Scientist: Burying a greasy side chain is usually favorable, but burying a charge without a partner is costly. How does a nanobody handle a site that mixes the two?

Colleague: That is the problem on this DNA primase/nucleoside triphosphatase C-terminal domain-containing protein from Bacillales, where a helix and nearby loops present both. Every structure I describe, and every rise, fall or tie in binding, is a computed estimate rather than a measurement.

Scientist: The target is MIEKFIEENIESDVKSFETIDDLYKRYLCFCEVNGLEALTKRMLNNRLSKLNVGVRHKRMRNYSLEYDRQGVKLLPCKY

The starting nanobody is QVQLQESGGGLVQPGGSLRLSCAASGTDDDLDLVGWYRQAPGKERELVASILNEDYLLYAESVEGRFTISRDNVKNTLYLQMNSLKPEDTAMYYCRDILSQSWGQGTQVTVSS

Modelled complex:
């Protein structure tokens, strides 16, 4: 399930990052197309860490924290 | 918090048509990651149709060619046009915002002679 999402939608790229919000939006599309019940955003992010898919990163932007994963890139969206 | 209100259900004969509406409030964005689901008595809730984005519509195999999902982003309204209705389409129909996991209260569709 999560491994198929990673395989189909994410590639390693040391120069790239993706916000967890963008990763989660793609994940929700994947779940809907595959008839799967989606994990929460927090649960997805935890699973990606356990599978060593990028590295958690946070950034202060416009007085708020933004969360992303470094070292990953979303493949072109088919949705 | 996104709030959803369905309407347009009713009793219709086989072969008939209905148009369901779902008014969305509590969001400023275009309606993406939204859909229609249904639940017949004694069965699990199932996908009917969804809009992932403007260019990607998803239909359950059982309704493809008969139902059309659409949206009006000015009115923040999601629609389901249901044609060639069959008794098997009898169910409570629910509108869902997938991103927020919000559900409407449902509207009953009954297809019967």
């Amino acid at each position: 399930m999560i491994e198929k999402f990673i395989e189909e939608n994410i590639e390693s790229d040391v120069k790239s990052f993706e916000t967890i919000d963008d990763l989660y939006k793609r994940y929700l599309c994947f779940c809907e197309v595959n008839g799967l019940e989606a994990l929460t955003k927090r649960m997805l992010n935890n699973r990606l860490s356990k599978l060593n898919v990028g590295v958690r990163h946070k950034r202060m932007r416009n007085y708020s924290l933004e969360y992303d994963r470094q070292g990953v890139k979303l493949l072109p969206c088919k949705y | 918090q996104v709030q959803l209100q369905e309407s347009g259900g009713g009793l219709v004969q086989p072969g008939g048509s209905l148009r369901l509406s779902c008014a969305a409030s509590g969001t400023d964005d275009d309606l993406d990651l939204v859909g229609w689901y249904r639940q017949a008595p004694g069965k699990e809730r199932e996908l009917v149709a969804s809009i992932l984005n403007e260019d990607y519509l998803l239909y359950a195999e059982s309704v493809e060619g008969r139902f059309t999902i659409s949206r009006d982003n000015v009115k923040n309204t999601l629609y389901l046009q249901m044609n060639s209705l069959k008794p098997e389409d009898t169910a409570m129909y629910y509108c869902r915002d997938i991103l927020s996991q919000s559900w409407g209260q449902g509207t009953q569709v009954t297809v019967s002679s």

Numbering is sequential along each chain, without an antibody scheme. What about the binder change E54K, in CDR2?

Colleague: E54 has no lasting contact with the target. Predicted affinity increases, and this candidate becomes the running best. K54 finds no partner either, while binder L52 loses target Y79 and binder Y56 loses target V33, so the contacts don't explain the gain.

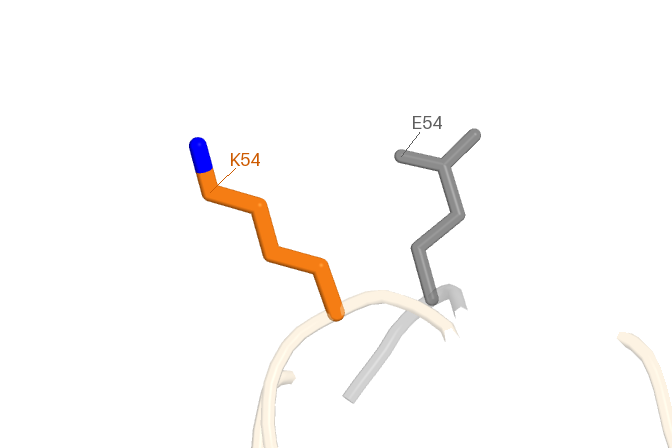
E54K, with no target residue near enough to draw; close-ups show old side chains in gray, new ones in orange and target residues in blue. In every panel, a dashed line is a polar contact in that particular model; the text follows the consensus of the predictions, so the two can differ.

Scientist: How does Y56F/I98L fare?

Colleague: Y56 in CDR2 rests against target Y79, and I98 in CDR3 against target E32. Predicted binding is about the same, so neither change is kept. Both contacts survive, as suits such similar side chains, and binder L99 picks up target K25.

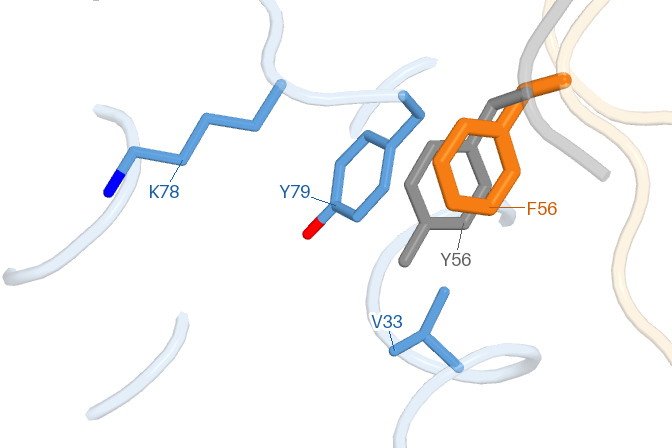
Y56F beside target V33, K78 and Y79.

Scientist: And L99M, also in CDR3?

Colleague: In the running best, L99 only grazes target L28. Predicted affinity holds level, and leucine stays. The flexible methionine lies against target K25, apparently to no net benefit.

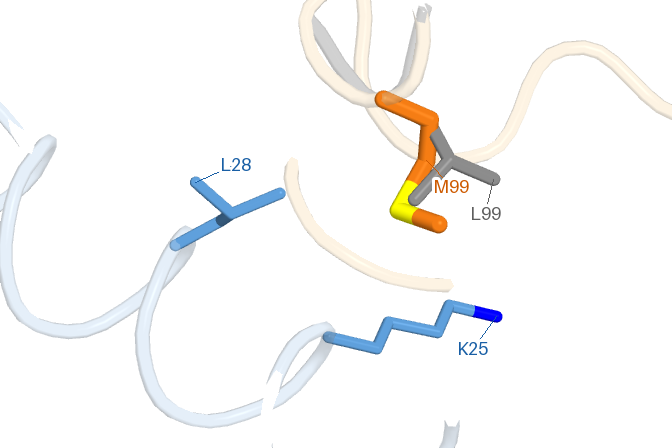
L99M near target K25 and L28.

Scientist: What happens with L52I in CDR2?

Colleague: L52 sits against C29 and E32 on the target helix. The candidate is predicted to bind more weakly and is dropped. Isoleucine keeps both contacts, and binder N53 gains target C77. Branching nearer the backbone may fit less well, though the contacts don't show why.

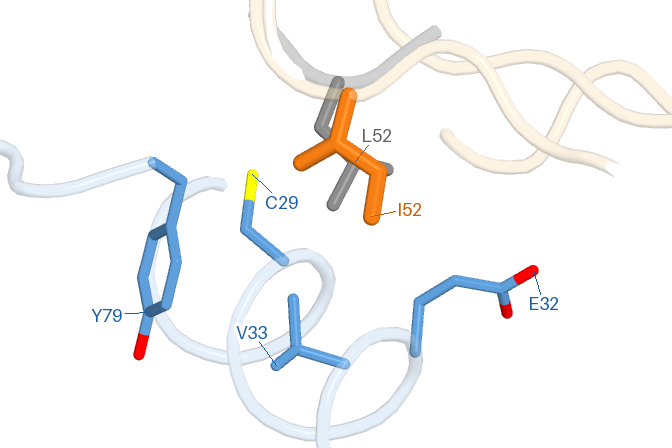
L52I with target C29, E32, V33 and Y79.

Scientist: What about D32I in CDR1?

Colleague: Binder D32 forms a salt bridge with target K25. Predicted binding is essentially unchanged, and aspartate stays. Isoleucine merely brushes K25, suggesting that the bridge adds little, as is common when water competes for the charges.

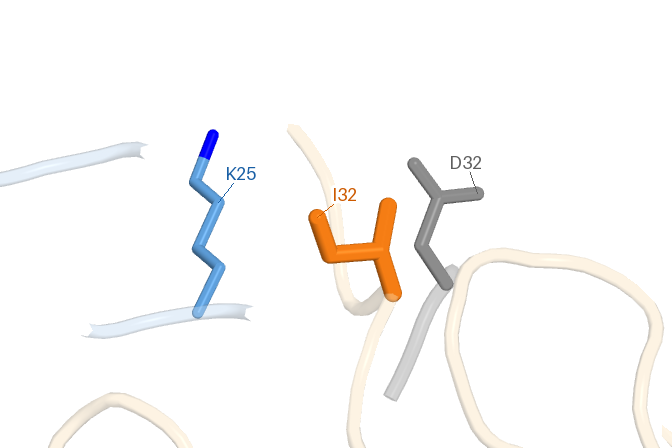
D32I beside target K25.

Scientist: How about L52F/R96Q?

Colleague: L52 lies against target C29 and E32, while R96 in CDR3 hardly reaches E32. This is a large predicted loss, and both changes are discarded. No reliable binding arrangement emerges. The ring may crowd the helix, or the lost positive charge may matter; this pair cannot separate them.

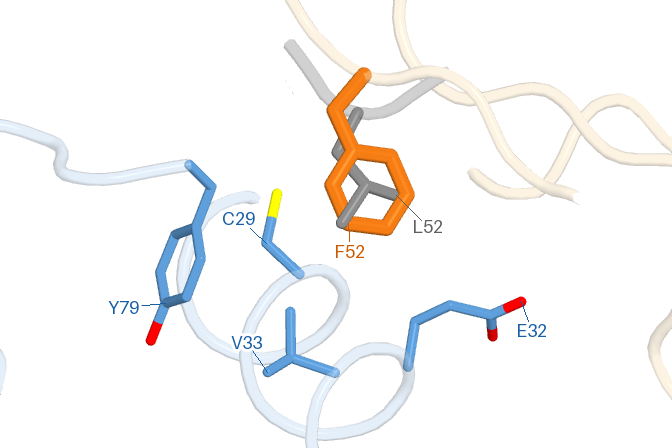
L52F with target C29, E32, V33 and Y79.

Scientist: And N53S/L99I?

Colleague: N53 in CDR2 skims target K25, C29, C77 and Y79, and L99 skims target L28. The pair is predicted to boost binding, so both join K54 in the running best. S53 hydrogen-bonds to the Y79 backbone, binder Y56 regains target V33, and I99 still only grazes L28. The short serine may position that bond well, but neither change is isolated.

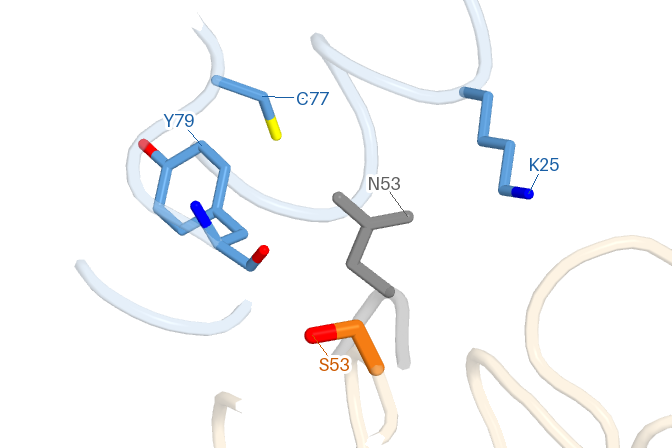
N53S near target K25, C77 and Y79.

Scientist: What does L52Y do?

Colleague: L52 now touches target C29, E32 and Y79. By the model, the candidate is far less likely to bind, so leucine stays. It has no dependable placement on the target; tyrosine is plausibly too bulky here.

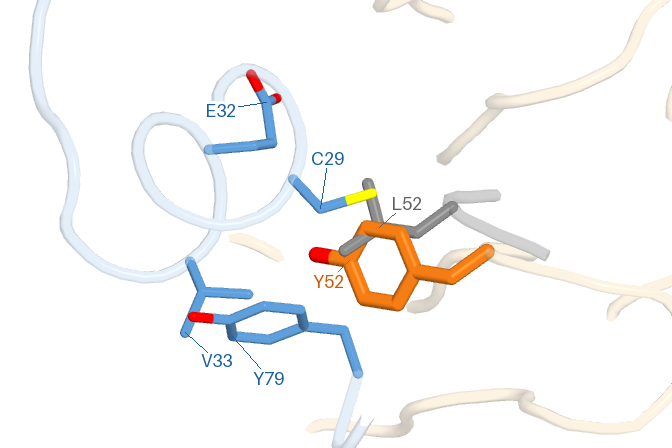
L52Y with target C29, E32, V33 and Y79.

Scientist: And L52S?

Colleague: It replaces the same leucine, against C29, E32 and Y79. Predicted affinity decreases sharply, and the change is dropped. Again the complex is unresolved. Serine probably supplies too little nonpolar surface, so avoiding bulk is not enough.

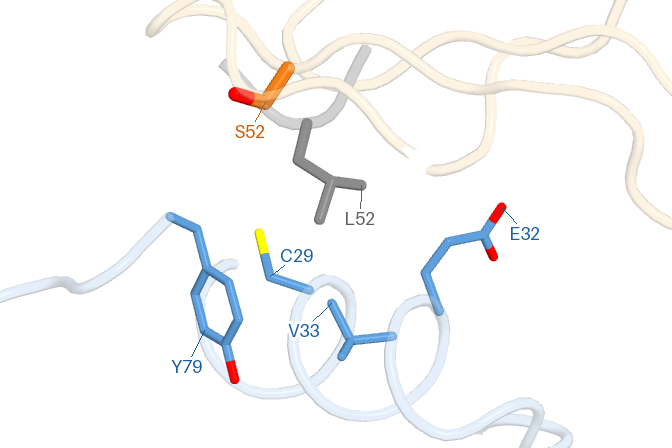
L52S laid onto the earlier design's pose, with target C29, E32, V33 and Y79.

Scientist: What about S50G/Y56F, both in CDR2?

Colleague: S50 touches and hydrogen-bonds to target E32, and Y56 lies against target V33, K78 and Y79. The pair is predicted to diminish binding and is set aside. F56 keeps those contacts, but G50 makes none that last, while binder R96 forms a salt bridge with E32. I suspect the missing serine hydroxyl, though the changes come together.

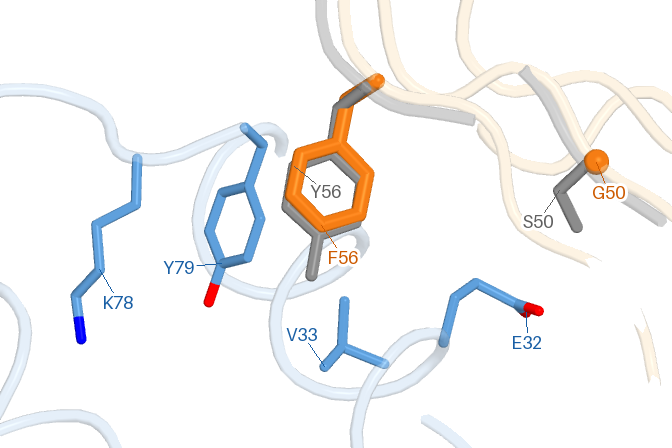
S50G/Y56F with target E32, V33, K78 and Y79.

Scientist: How does L33N/S53L fare?

Colleague: L33 in CDR1 covers target K25, L28 and C29, and S53 bonds to the target Y79 backbone. Binding is predicted to be much weaker, so neither is kept. The model finds no convincing arrangement. Losing either the greasy cover or the hydroxyl could be responsible.

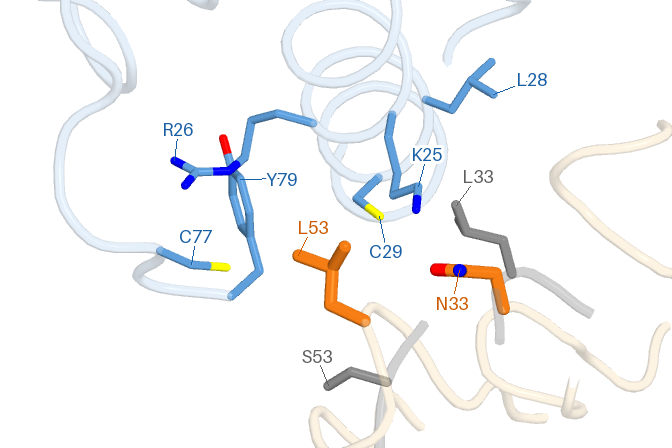
L33N/S53L with target K25, R26, L28, C29, C77 and Y79.

Scientist: And L33Y?

Colleague: That replaces the same leucine over K25, L28 and C29. The predicted loss is large, and L33 stays. Tyrosine keeps K25 and C29, but target L28 loses both this contact and binder I98. The ring may disrupt close packing along the helix.

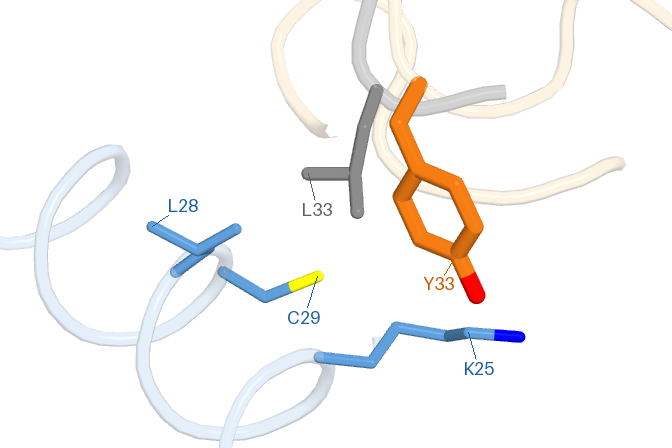
L33Y beside target K25, L28 and C29.

Scientist: What about I98L by itself?

Colleague: I98 rests on target L28 and E32. The candidate is predicted to bind more tightly and becomes the running best. L98 keeps only E32, but binder Q101 now hydrogen-bonds to target Y24 and the backbone of target L39. Leucine may let CDR3 settle differently. It brings no predicted gain when paired with Y56F in the earlier background, so context seems to matter.

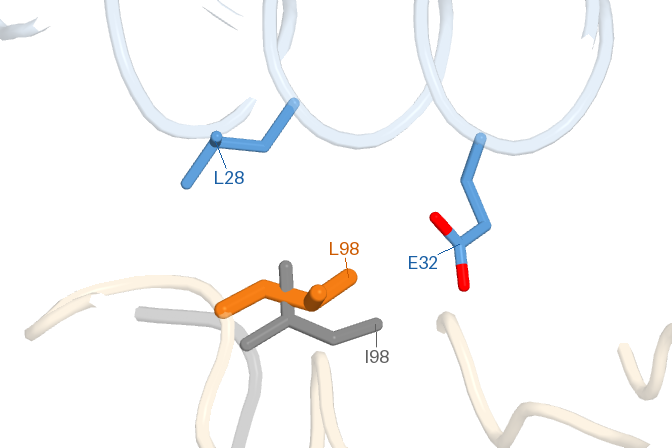
I98L beside target L28 and E32.

Scientist: And S50D/L58M in CDR2?

Colleague: S50 hydrogen-bonds to target E32, and L58 touches target E32 and V33. Predicted affinity decreases steeply, and both are dropped. D50 puts a negative charge beside E32, M58 retains only V33, and the binder shifts, losing the Q101 bonds. Repulsion is the likely cause, though methionine may contribute.

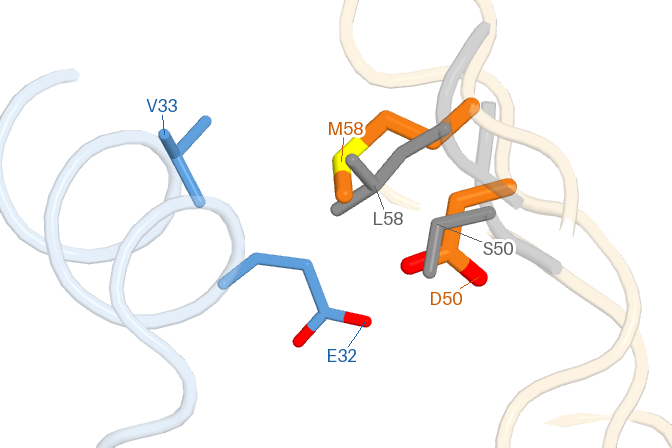
S50D/L58M near target E32 and V33.

Scientist: What does Y56Q do?

Colleague: Y56 leans on target V33 and Y79. The change is predicted to diminish binding greatly, so tyrosine stays. Glutamine touches Y79 and bonds to its backbone, but V33 is let go and binder S53 loses its own bond to Y79. A flexible amide seems a poor substitute for a broad ring.

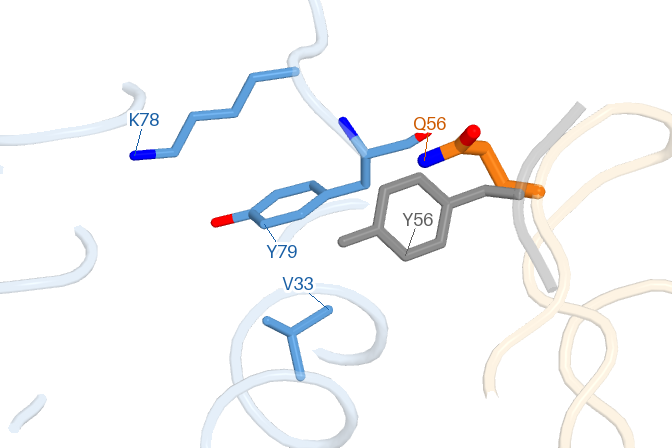
Y56Q with target V33, K78 and Y79.

Scientist: And L52R?

Colleague: L52 contacts target C29 and E32. This candidate is predicted to bind far more weakly and is not kept. Arginine touches C29 and Y79, salt-bridges to E32 and bonds to the Y79 backbone. Binder D32 also bridges to target K25, and binder Y37 gains packing against E32. Yet binder S50 loses E32 and S53 loses Y79, so the new interactions apparently displace better ones.

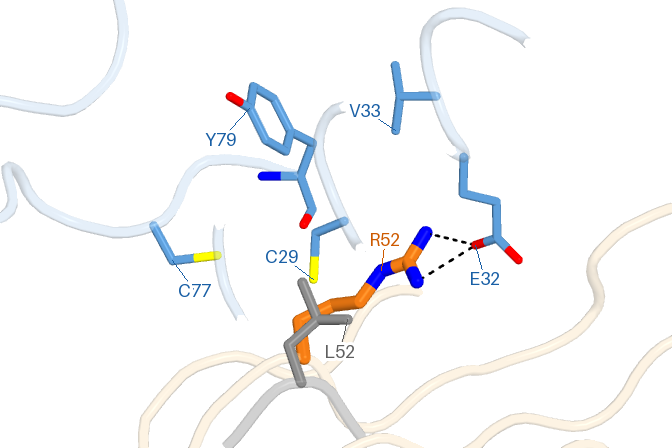
L52R, with the old binder laid onto the new pose, near target C29, E32, V33, C77 and Y79.

Scientist: Which design is best overall?

Colleague: The one carrying N53S/E54K/I98L/L99I. It is predicted to bind far more tightly than the start, with moderate confidence in the modelled interface.

Its sequence is QVQLQESGGGLVQPGGSLRLSCAASGTDDDLDLVGWYRQAPGKERELVASILSKDYLLYAESVEGRFTISRDNVKNTLYLQMNSLKPEDTAMYYCRDLISQSWGQGTQVTVSS

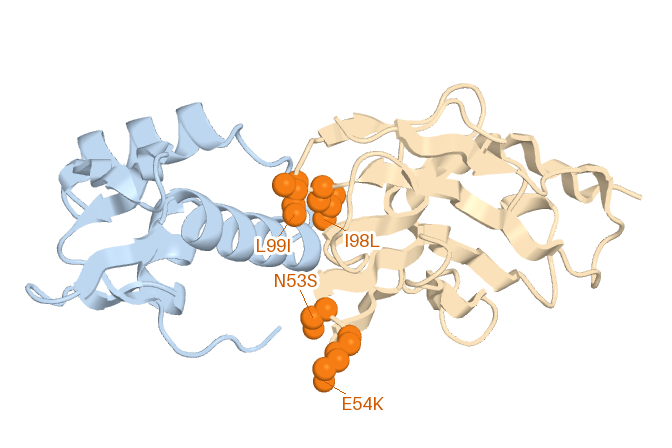
The final complex, with the target pale blue, the binder pale orange and side chains that differ from the start as orange spheres.

Scientist: So what does this target want from a binder?

Colleague: The predictions favor leucines against its helix: binder L33 over K25, L28 and C29, and L52 over C29 and E32. Target E32 takes hydrogen bonds from binder S50 and framework Y37, with L58 and L98 packed alongside. Toward the target's tail, they favor an aromatic ring at binder position 56 against V33 and Y79, and a small donor at 53 for the Y79 backbone. In CDR3, I99 lies against target K25 and L28, while Q101 bonds to Y24 and the L39 backbone. Lysine is favored at 54, for unclear reasons.

The predictions argue against rings at 33 or 52, small polar or charged residues at 52, a negative charge beside target E32, and new polar contacts that come at the expense of close packing or the serines' hydrogen bonds.